A tyrosine, with its broad ring and hydrogen-bonding tip, sits among the helices of the site studied here, on the UPF0147 protein ENI52_05330 from Thermoplasmata.

The target's sequence is: MKDEDLKKVFKMLDELSNDISVPRNIRRKAEEAKNILTGKEEPIDVRIASIISMFEELLSDPNIPTHGRTAIYYIISSLDSLTTS

The starting design is a 66-residue, two-helix minibinder: SDEEFEEMEKELERTYRKNKEDIYQEAKASGKYDPEIVEAQLRGVNRQFRRQKEEIEKKRREAENQ

Co-folded model of the target and the binder:
């Protein structure tokens, strides 16, 4: 697992958490994801899986704007690629 | 019932197509198509589709075992 790839995902999460064009609940979840990603209580694979699961639950909300939805798909895919290689 | 599961699968396919269309629409609206980003976004959509298909199949199996 490359530190560069983790930093890229962190930047995506940071940008999402500060994007006022998306609803507040999504911004809060992105902030939580940043905290999970930088936490040290679990192995990195477990932390990544938790973040993916959290965003998958958000995708059940049909009211997410398109911009937010496509950002979430990008984040999930990027995180998944870190655990499958 | 079989009708309920068929309707769930139809709705899942509609959502899948809409999510893919949304990705291409956003790429067009930006005026810049980045195939690496679009492919990563599509992988996320495919992952969600598979997860939801598995949920429907699980529910169908549970109903059949009753």
């Amino acid at each position: 697992m490359k530190d560069e790839d983790l930093k890229k995902v962190f930047k995506m999460l940071d940008e999402l958490s500060n994007d006022i064009s998306v609803p507040r609940n999504i911004r809060r979840k992105a902030e939580e994801a940043k905290n999970i990603l930088t936490g040290k209580e679990e192995p990195i694979d477990v932390r990544i899986a938790s973040i993916i699961s959290m965003f998958e639950e958000l995708l059940s909300d049909p009211n997410i704007p398109t911009h937010g939805r496509t950002a979430i798909y990008y984040i999930i895919s990027s995180l998944d690629s870190l655990t499958t290689s | 019932s079989d009708e309920e599961f068929e309707e769930m699968e139809k709705e899942l396919e509609r959502t899948y197509r809409k999510n893919k269309e949304d990705i291409y629409q956003e790429a067009k609206a930006s005026g810049k198509y980045d195939p690496e980003i679009v492919e990563a976004q599509l992988r996320g959509v495919n992952r969600q589709f598979r997860r939801q298909k598995e949920e429907i199949e699980k529910k169908r199996r549970e109903a059949e075992n009753q």

Every structure here is predicted, and every binding outcome is inferred from those models rather than measured. Each mutant makes one or more swaps in the baseline, the best binder so far.

Does Val45Arg, which replaces a helix 2 valine resting on target Tyr73, affect binding? It seems to: predicted binding weakens sharply, and the swap is dropped. The mutant has no reliable docked position, so contacts cannot show why. A long, charged side chain may fit poorly among these particular neighbors.

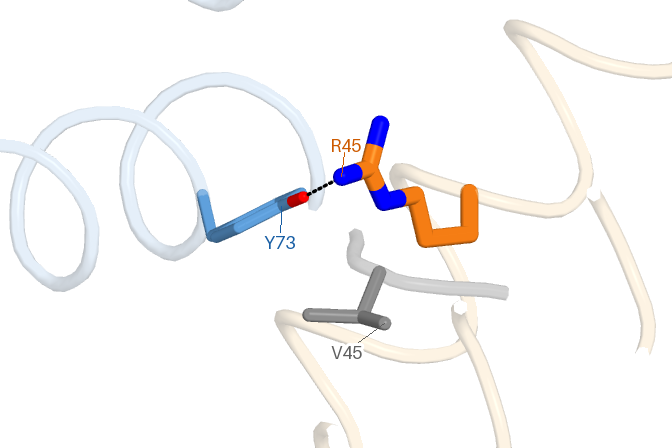
Val45Arg beside target Tyr73, with the old side chain gray, the new one orange and the target's residues blue. These views use one predicted model apiece and draw its polar contacts as dashes; a bond that most other predictions lack is treated as absent in the text.

Binder Glu26, on helix 1, touches target His67 and hydrogen-bonds to Thr70. On helix 2, Arg43 hydrogen-bonds to target Ser77, and Gly44 grazes target Tyr73 and Ser77. Do Glu26Asn, Arg43Met and Gly44Arg together give tighter binding? No, predicted binding is far weaker, and the baseline stands. No convincing complex emerges. Lost hydrogen bonds or crowding where the glycine sat could be responsible.

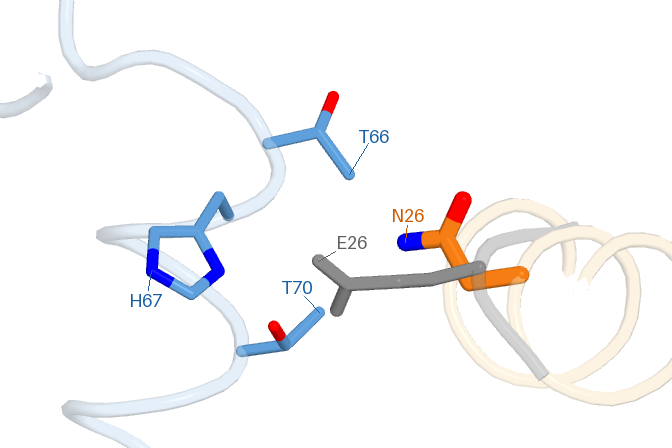
Glu26Asn laid onto the earlier design's pose, near target Thr66, His67 and Thr70.

On helix 2, Arg43 bonds to target Ser77, while Arg47 forms salt bridges with target Glu56 and Asp80. Do Arg43Gln and Arg47Lys make the association less stable? Yes, modelled stability falls, and neither is kept. The mutant's placement is uncertain, but the shorter side chains may be unable to reproduce arginine's spread of hydrogen bonds.

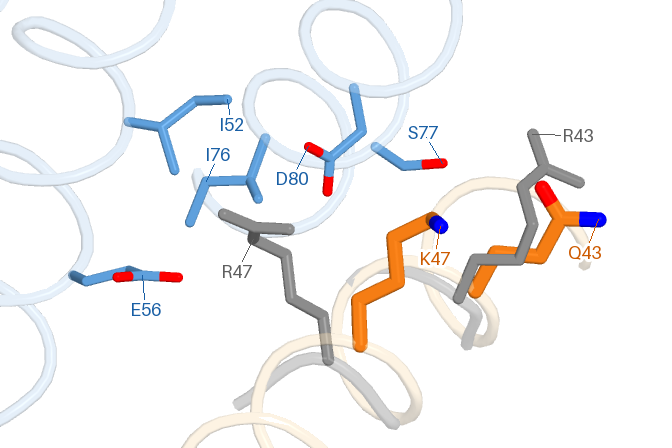
Arg47Lys and Arg43Gln with target Ile52, Glu56, Ile76, Ser77 and Asp80.

Gln48, on helix 2, lies against target Leu59 and Tyr73. Should Gln48Val be avoided? No, it boosts predicted binding and becomes the baseline. Valine keeps both partners, and binder Arg47 gains contact with target Ile52. A compact hydrophobic group probably suits this greasy patch better than a polar amide.

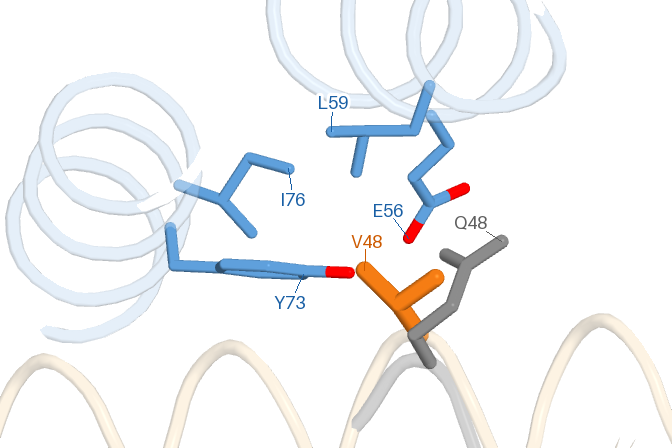
Gln48Val among target Glu56, Leu59, Tyr73 and Ile76.

Gln25, on helix 1, has no lasting target contact. On helix 2, Val45 touches target Tyr73 and Arg51 forms a salt bridge with target Glu56. Do Gln25Ala, Val45Arg and Arg51Lys affect binding? They seem to: predicted binding improves, and all three join the baseline. Arg45 lies against target Tyr73, Lys51 touches target Glu56, and binder Gln52 gains a hydrogen bond to the backbone of target Leu59. Val45Arg fared badly alone, so its effect apparently depends on context, perhaps Val48 or the accompanying swaps. No single swap can take the credit.

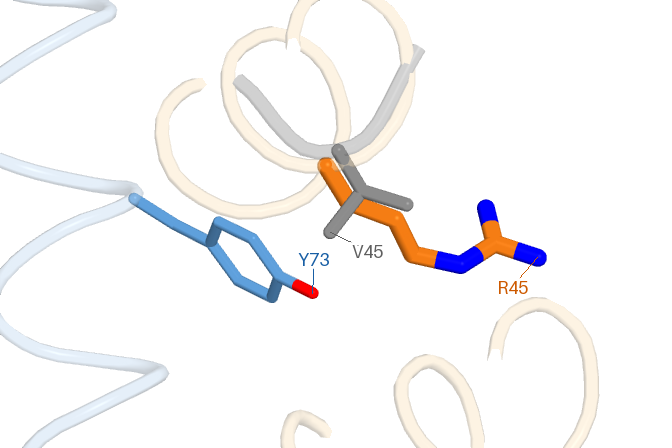
Val45Arg in the triple mutant, beside target Tyr73.

Gln41, on helix 2, leans on target Tyr74. Does the Gln41Tyr mutant bind more tightly than the baseline? No, it is predicted to bind far less tightly and is set aside. Its docking is unresolved, though a rigid ring may be too bulky beside the target's tyrosine.

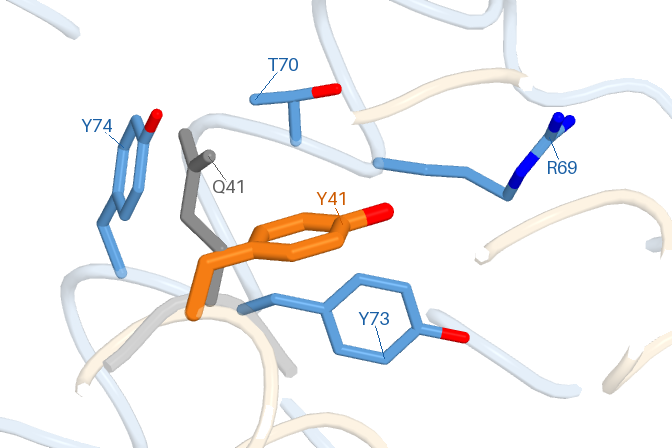
Gln41Tyr near target Arg69, Thr70, Tyr73 and Tyr74.

Does Glu26Leu, which removes a helix 1 hydrogen bond to target Thr70, destabilize the association? No, computed stability is about the same, and the baseline keeps Glu26. Leucine nestles against target Thr66, His67 and Thr70, and binder Ile23 also reaches Thr70. The added packing plausibly offsets the lost bond.

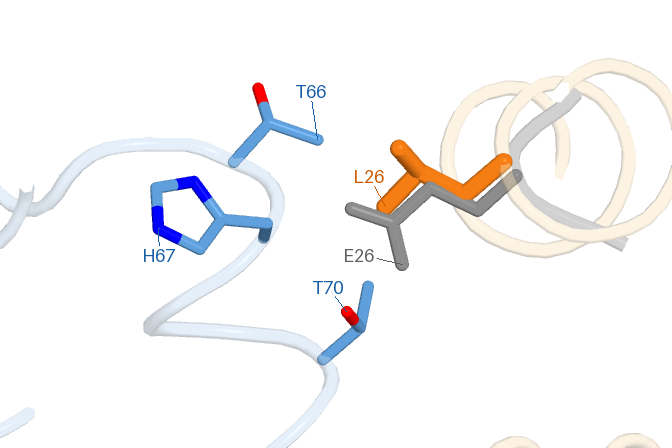
Glu26Leu with target Thr66, His67 and Thr70.

Lys51, on helix 2, rests against target Glu56. Should Lys51Asn be avoided? Yes, predicted binding drops, so lysine stays. Asparagine does hydrogen-bond to Glu56, but a neutral amide may be a poor substitute for positive charge near this acid.

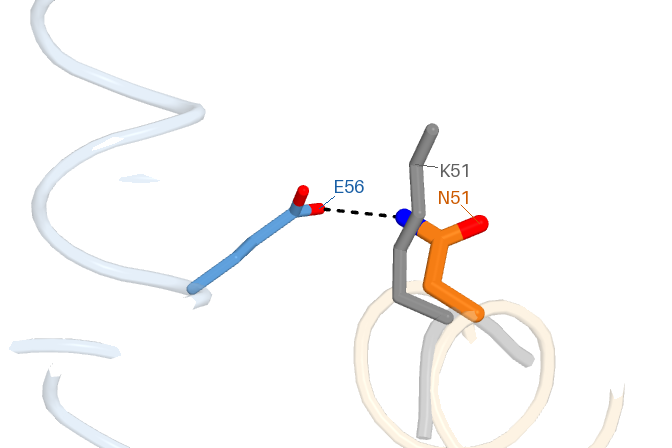
Lys51Asn beside target Glu56.

On helix 2, Ala40 touches target Tyr74 and bonds through its backbone to target Ser77. Arg43 also bonds to that serine, and Gly44 skims it and target Tyr73. Do Ala40Val, Arg43Trp and Gly44Val affect binding? They seem to: predicted binding weakens greatly, and all are discarded. With no trustworthy arrangement to inspect, one guess is that the added bulk holds the helices apart.

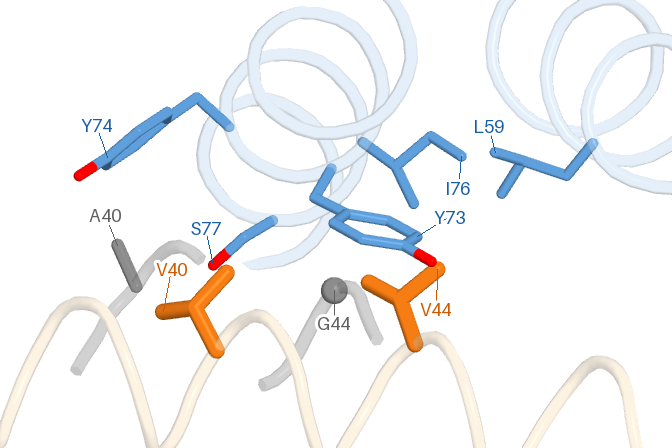
Ala40Val and Gly44Val near target Tyr73, Tyr74, Ile76 and Ser77.

Lys18, on helix 1, brushes target Thr66, while Ile37 and Gln41 on helix 2 meet target Tyr74. Do Lys18Tyr, Ile37Val and Gln41Met tighten binding? No, it is predicted to be much looser, and the baseline holds. Tyr18 finds no steady partner, Val37 and Met41 still meet target Tyr74, and Met41 adds target Thr70. However, binder Glu26 loses its bond to Thr70 and binder Arg47 leaves target Ile52, suggesting that the interface shifts unfavorably.

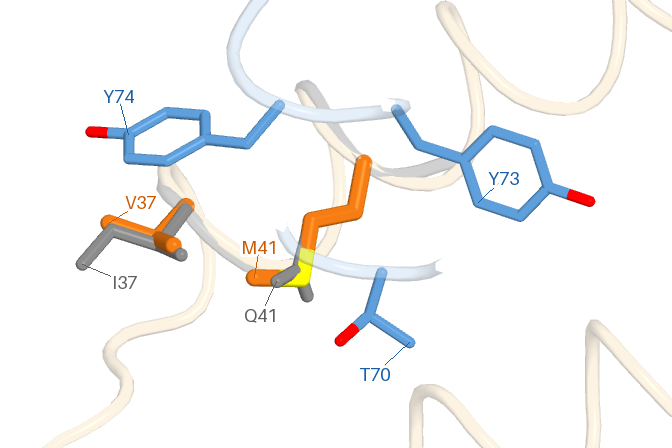
Gln41Met and Ile37Val with target Thr70, Tyr73 and Tyr74.

Asp22, on helix 1, contacts target Thr66. On helix 2, Ala40 meets target Tyr74 and Ser77, and Arg45 meets target Tyr73. Do Asp22Ser, Ala40Gln and Arg45Ile make the association less stable? Yes, much less stable in the prediction, and none is kept. Ser22 only grazes the target, Gln40 adds a hydrogen bond to target Ser78, Ile45 stays on Tyr73, and binder Lys51 gains a salt bridge to target Glu56. Losses may outweigh these gains: binder Glu26 and Arg43 give up their bonds to target Thr70 and Ser77, and Arg47 slips off target Ile52.

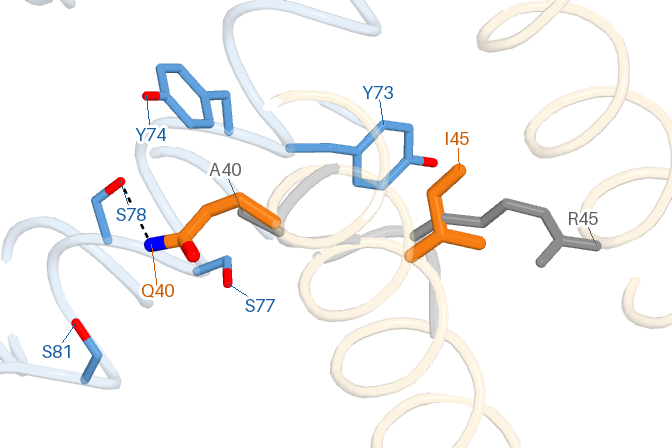
Ala40Gln and Arg45Ile with target Tyr73, Tyr74, Ser77 and Ser78.

Should Arg45Glu, which reverses the helix 2 charge lying against target Tyr73, be avoided? Yes, predicted binding drops steeply, and arginine stays. The mutant cannot be placed with confidence. Negative charge may suit the ring poorly, although the valine, arginine and isoleucine results suggest that charge is only part of the story here.

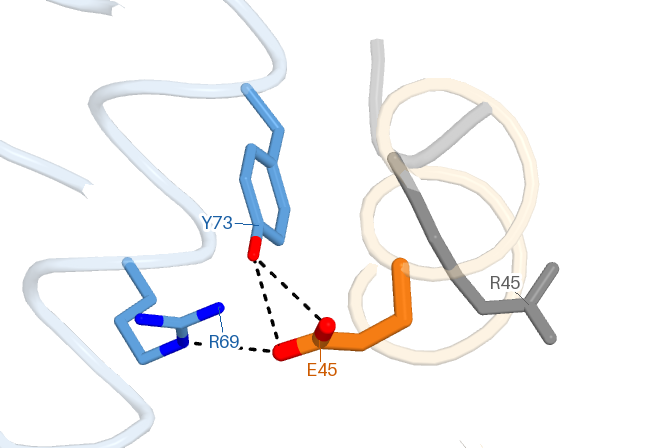
Arg45Glu near target Arg69 and Tyr73.

Neither Glu3 on helix 1 nor Leu42 on helix 2 steadily touches the target. Do Glu3Ala and Leu42Gln affect binding? They seem to: predicted binding improves, and both enter the baseline. The new residues make no lasting contact either, so the interface does not explain the gain.

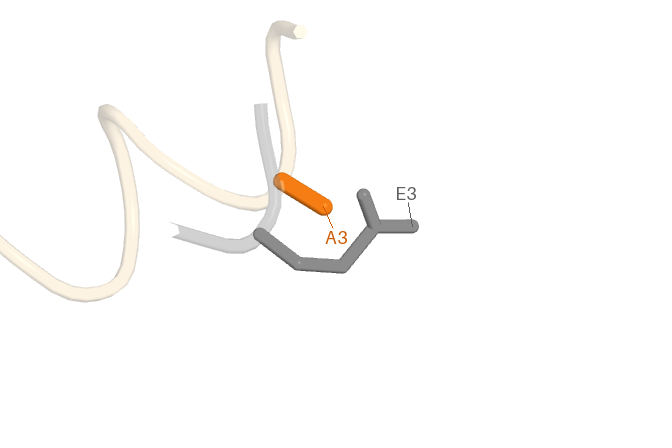
Glu3Ala, with no target residue close enough to draw.

Thr15, on helix 1, lacks a regular target partner. Does the Thr15Ala mutant bind more tightly? No, about as tightly in the model, so it is not adopted. Alanine also lacks a partner, and a new contact between binder Asn19 and target Arg69 brings no evident benefit.

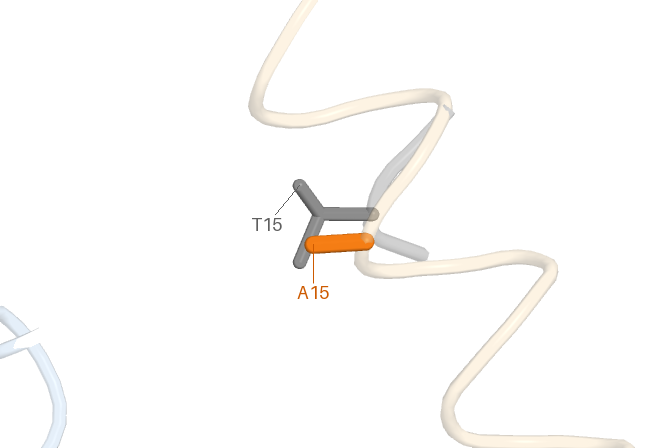
Thr15Ala, with no target residue in drawing range.

Does Glu64Arg, off the interface at the end of helix 2, destabilize the association? No, predicted stability is about the same, and the baseline is unchanged. Arginine does not engage the target either, which probably explains why the charge reversal is tolerated.

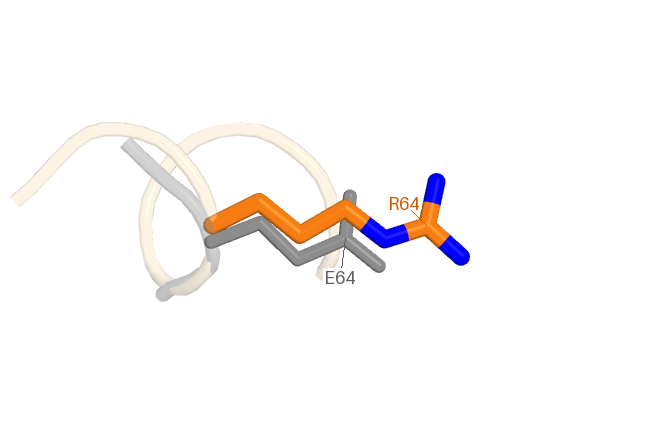
Glu64Arg, with no target residue nearby to show.

Glu11 and Glu21, on helix 1, have no consistent target contacts. Should Glu11Gln with Glu21Ile be avoided? Yes, predicted binding drops, and the pair is dropped with it. Neither replacement engages the target, while binder Arg47 loses its contact with target Ile76. The effect may be indirect, by a route the contacts do not reveal.

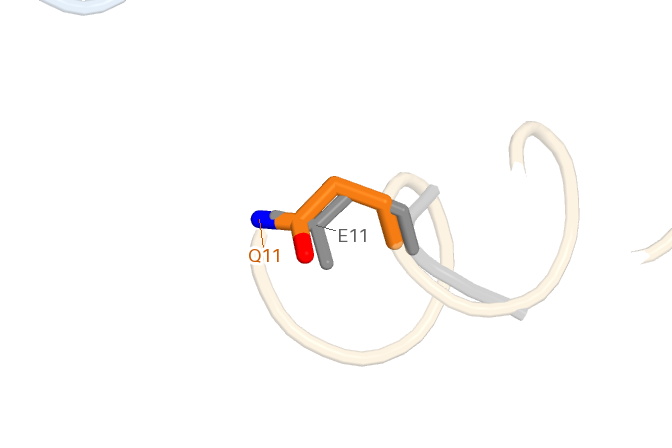
Glu11Gln, with no target residue near enough to appear.

The best design overall carries Glu3Ala, Gln25Ala, Leu42Gln, Val45Arg, Gln48Val and Arg51Lys. It has a confidently modelled interface and is predicted to bind far better than the start.

Its sequence is: SDAEFEEMEKELERTYRKNKEDIYAEAKASGKYDPEIVEAQQRGRNRVFRKQKEEIEKKRREAENQ

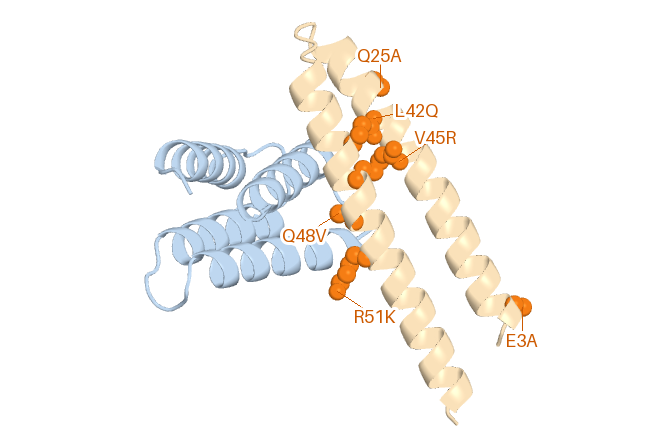
The whole final complex, with the target pale blue, the binder pale orange and side chains that differ from the start as orange spheres.

The predictions favor a binder that surrounds the target's Tyr73 and Tyr74. Binder Asn19 hydrogen-bonds to Tyr73 while Ile23, Arg45 and Val48 press around it, and binder Ile37, Ala40 and Gln41 cover Tyr74. The clearest single gain is a small hydrophobic side chain at binder position 48, against target Leu59. Arginine at 45 is favored only in some sequence contexts.

The models also favor positive charge facing the target's acids: binder Arg47 for Glu56 and Asp80, and lysine over asparagine at 51. Binder Arg43 supplies a hydrogen bond to target Ser77, while position 26 accepts either glutamate or leucine against target Thr70. The predictions argue against tyrosine at 41 and glutamate at 45. They also suggest keeping 40 and 44 small, although that evidence comes only from combined swaps.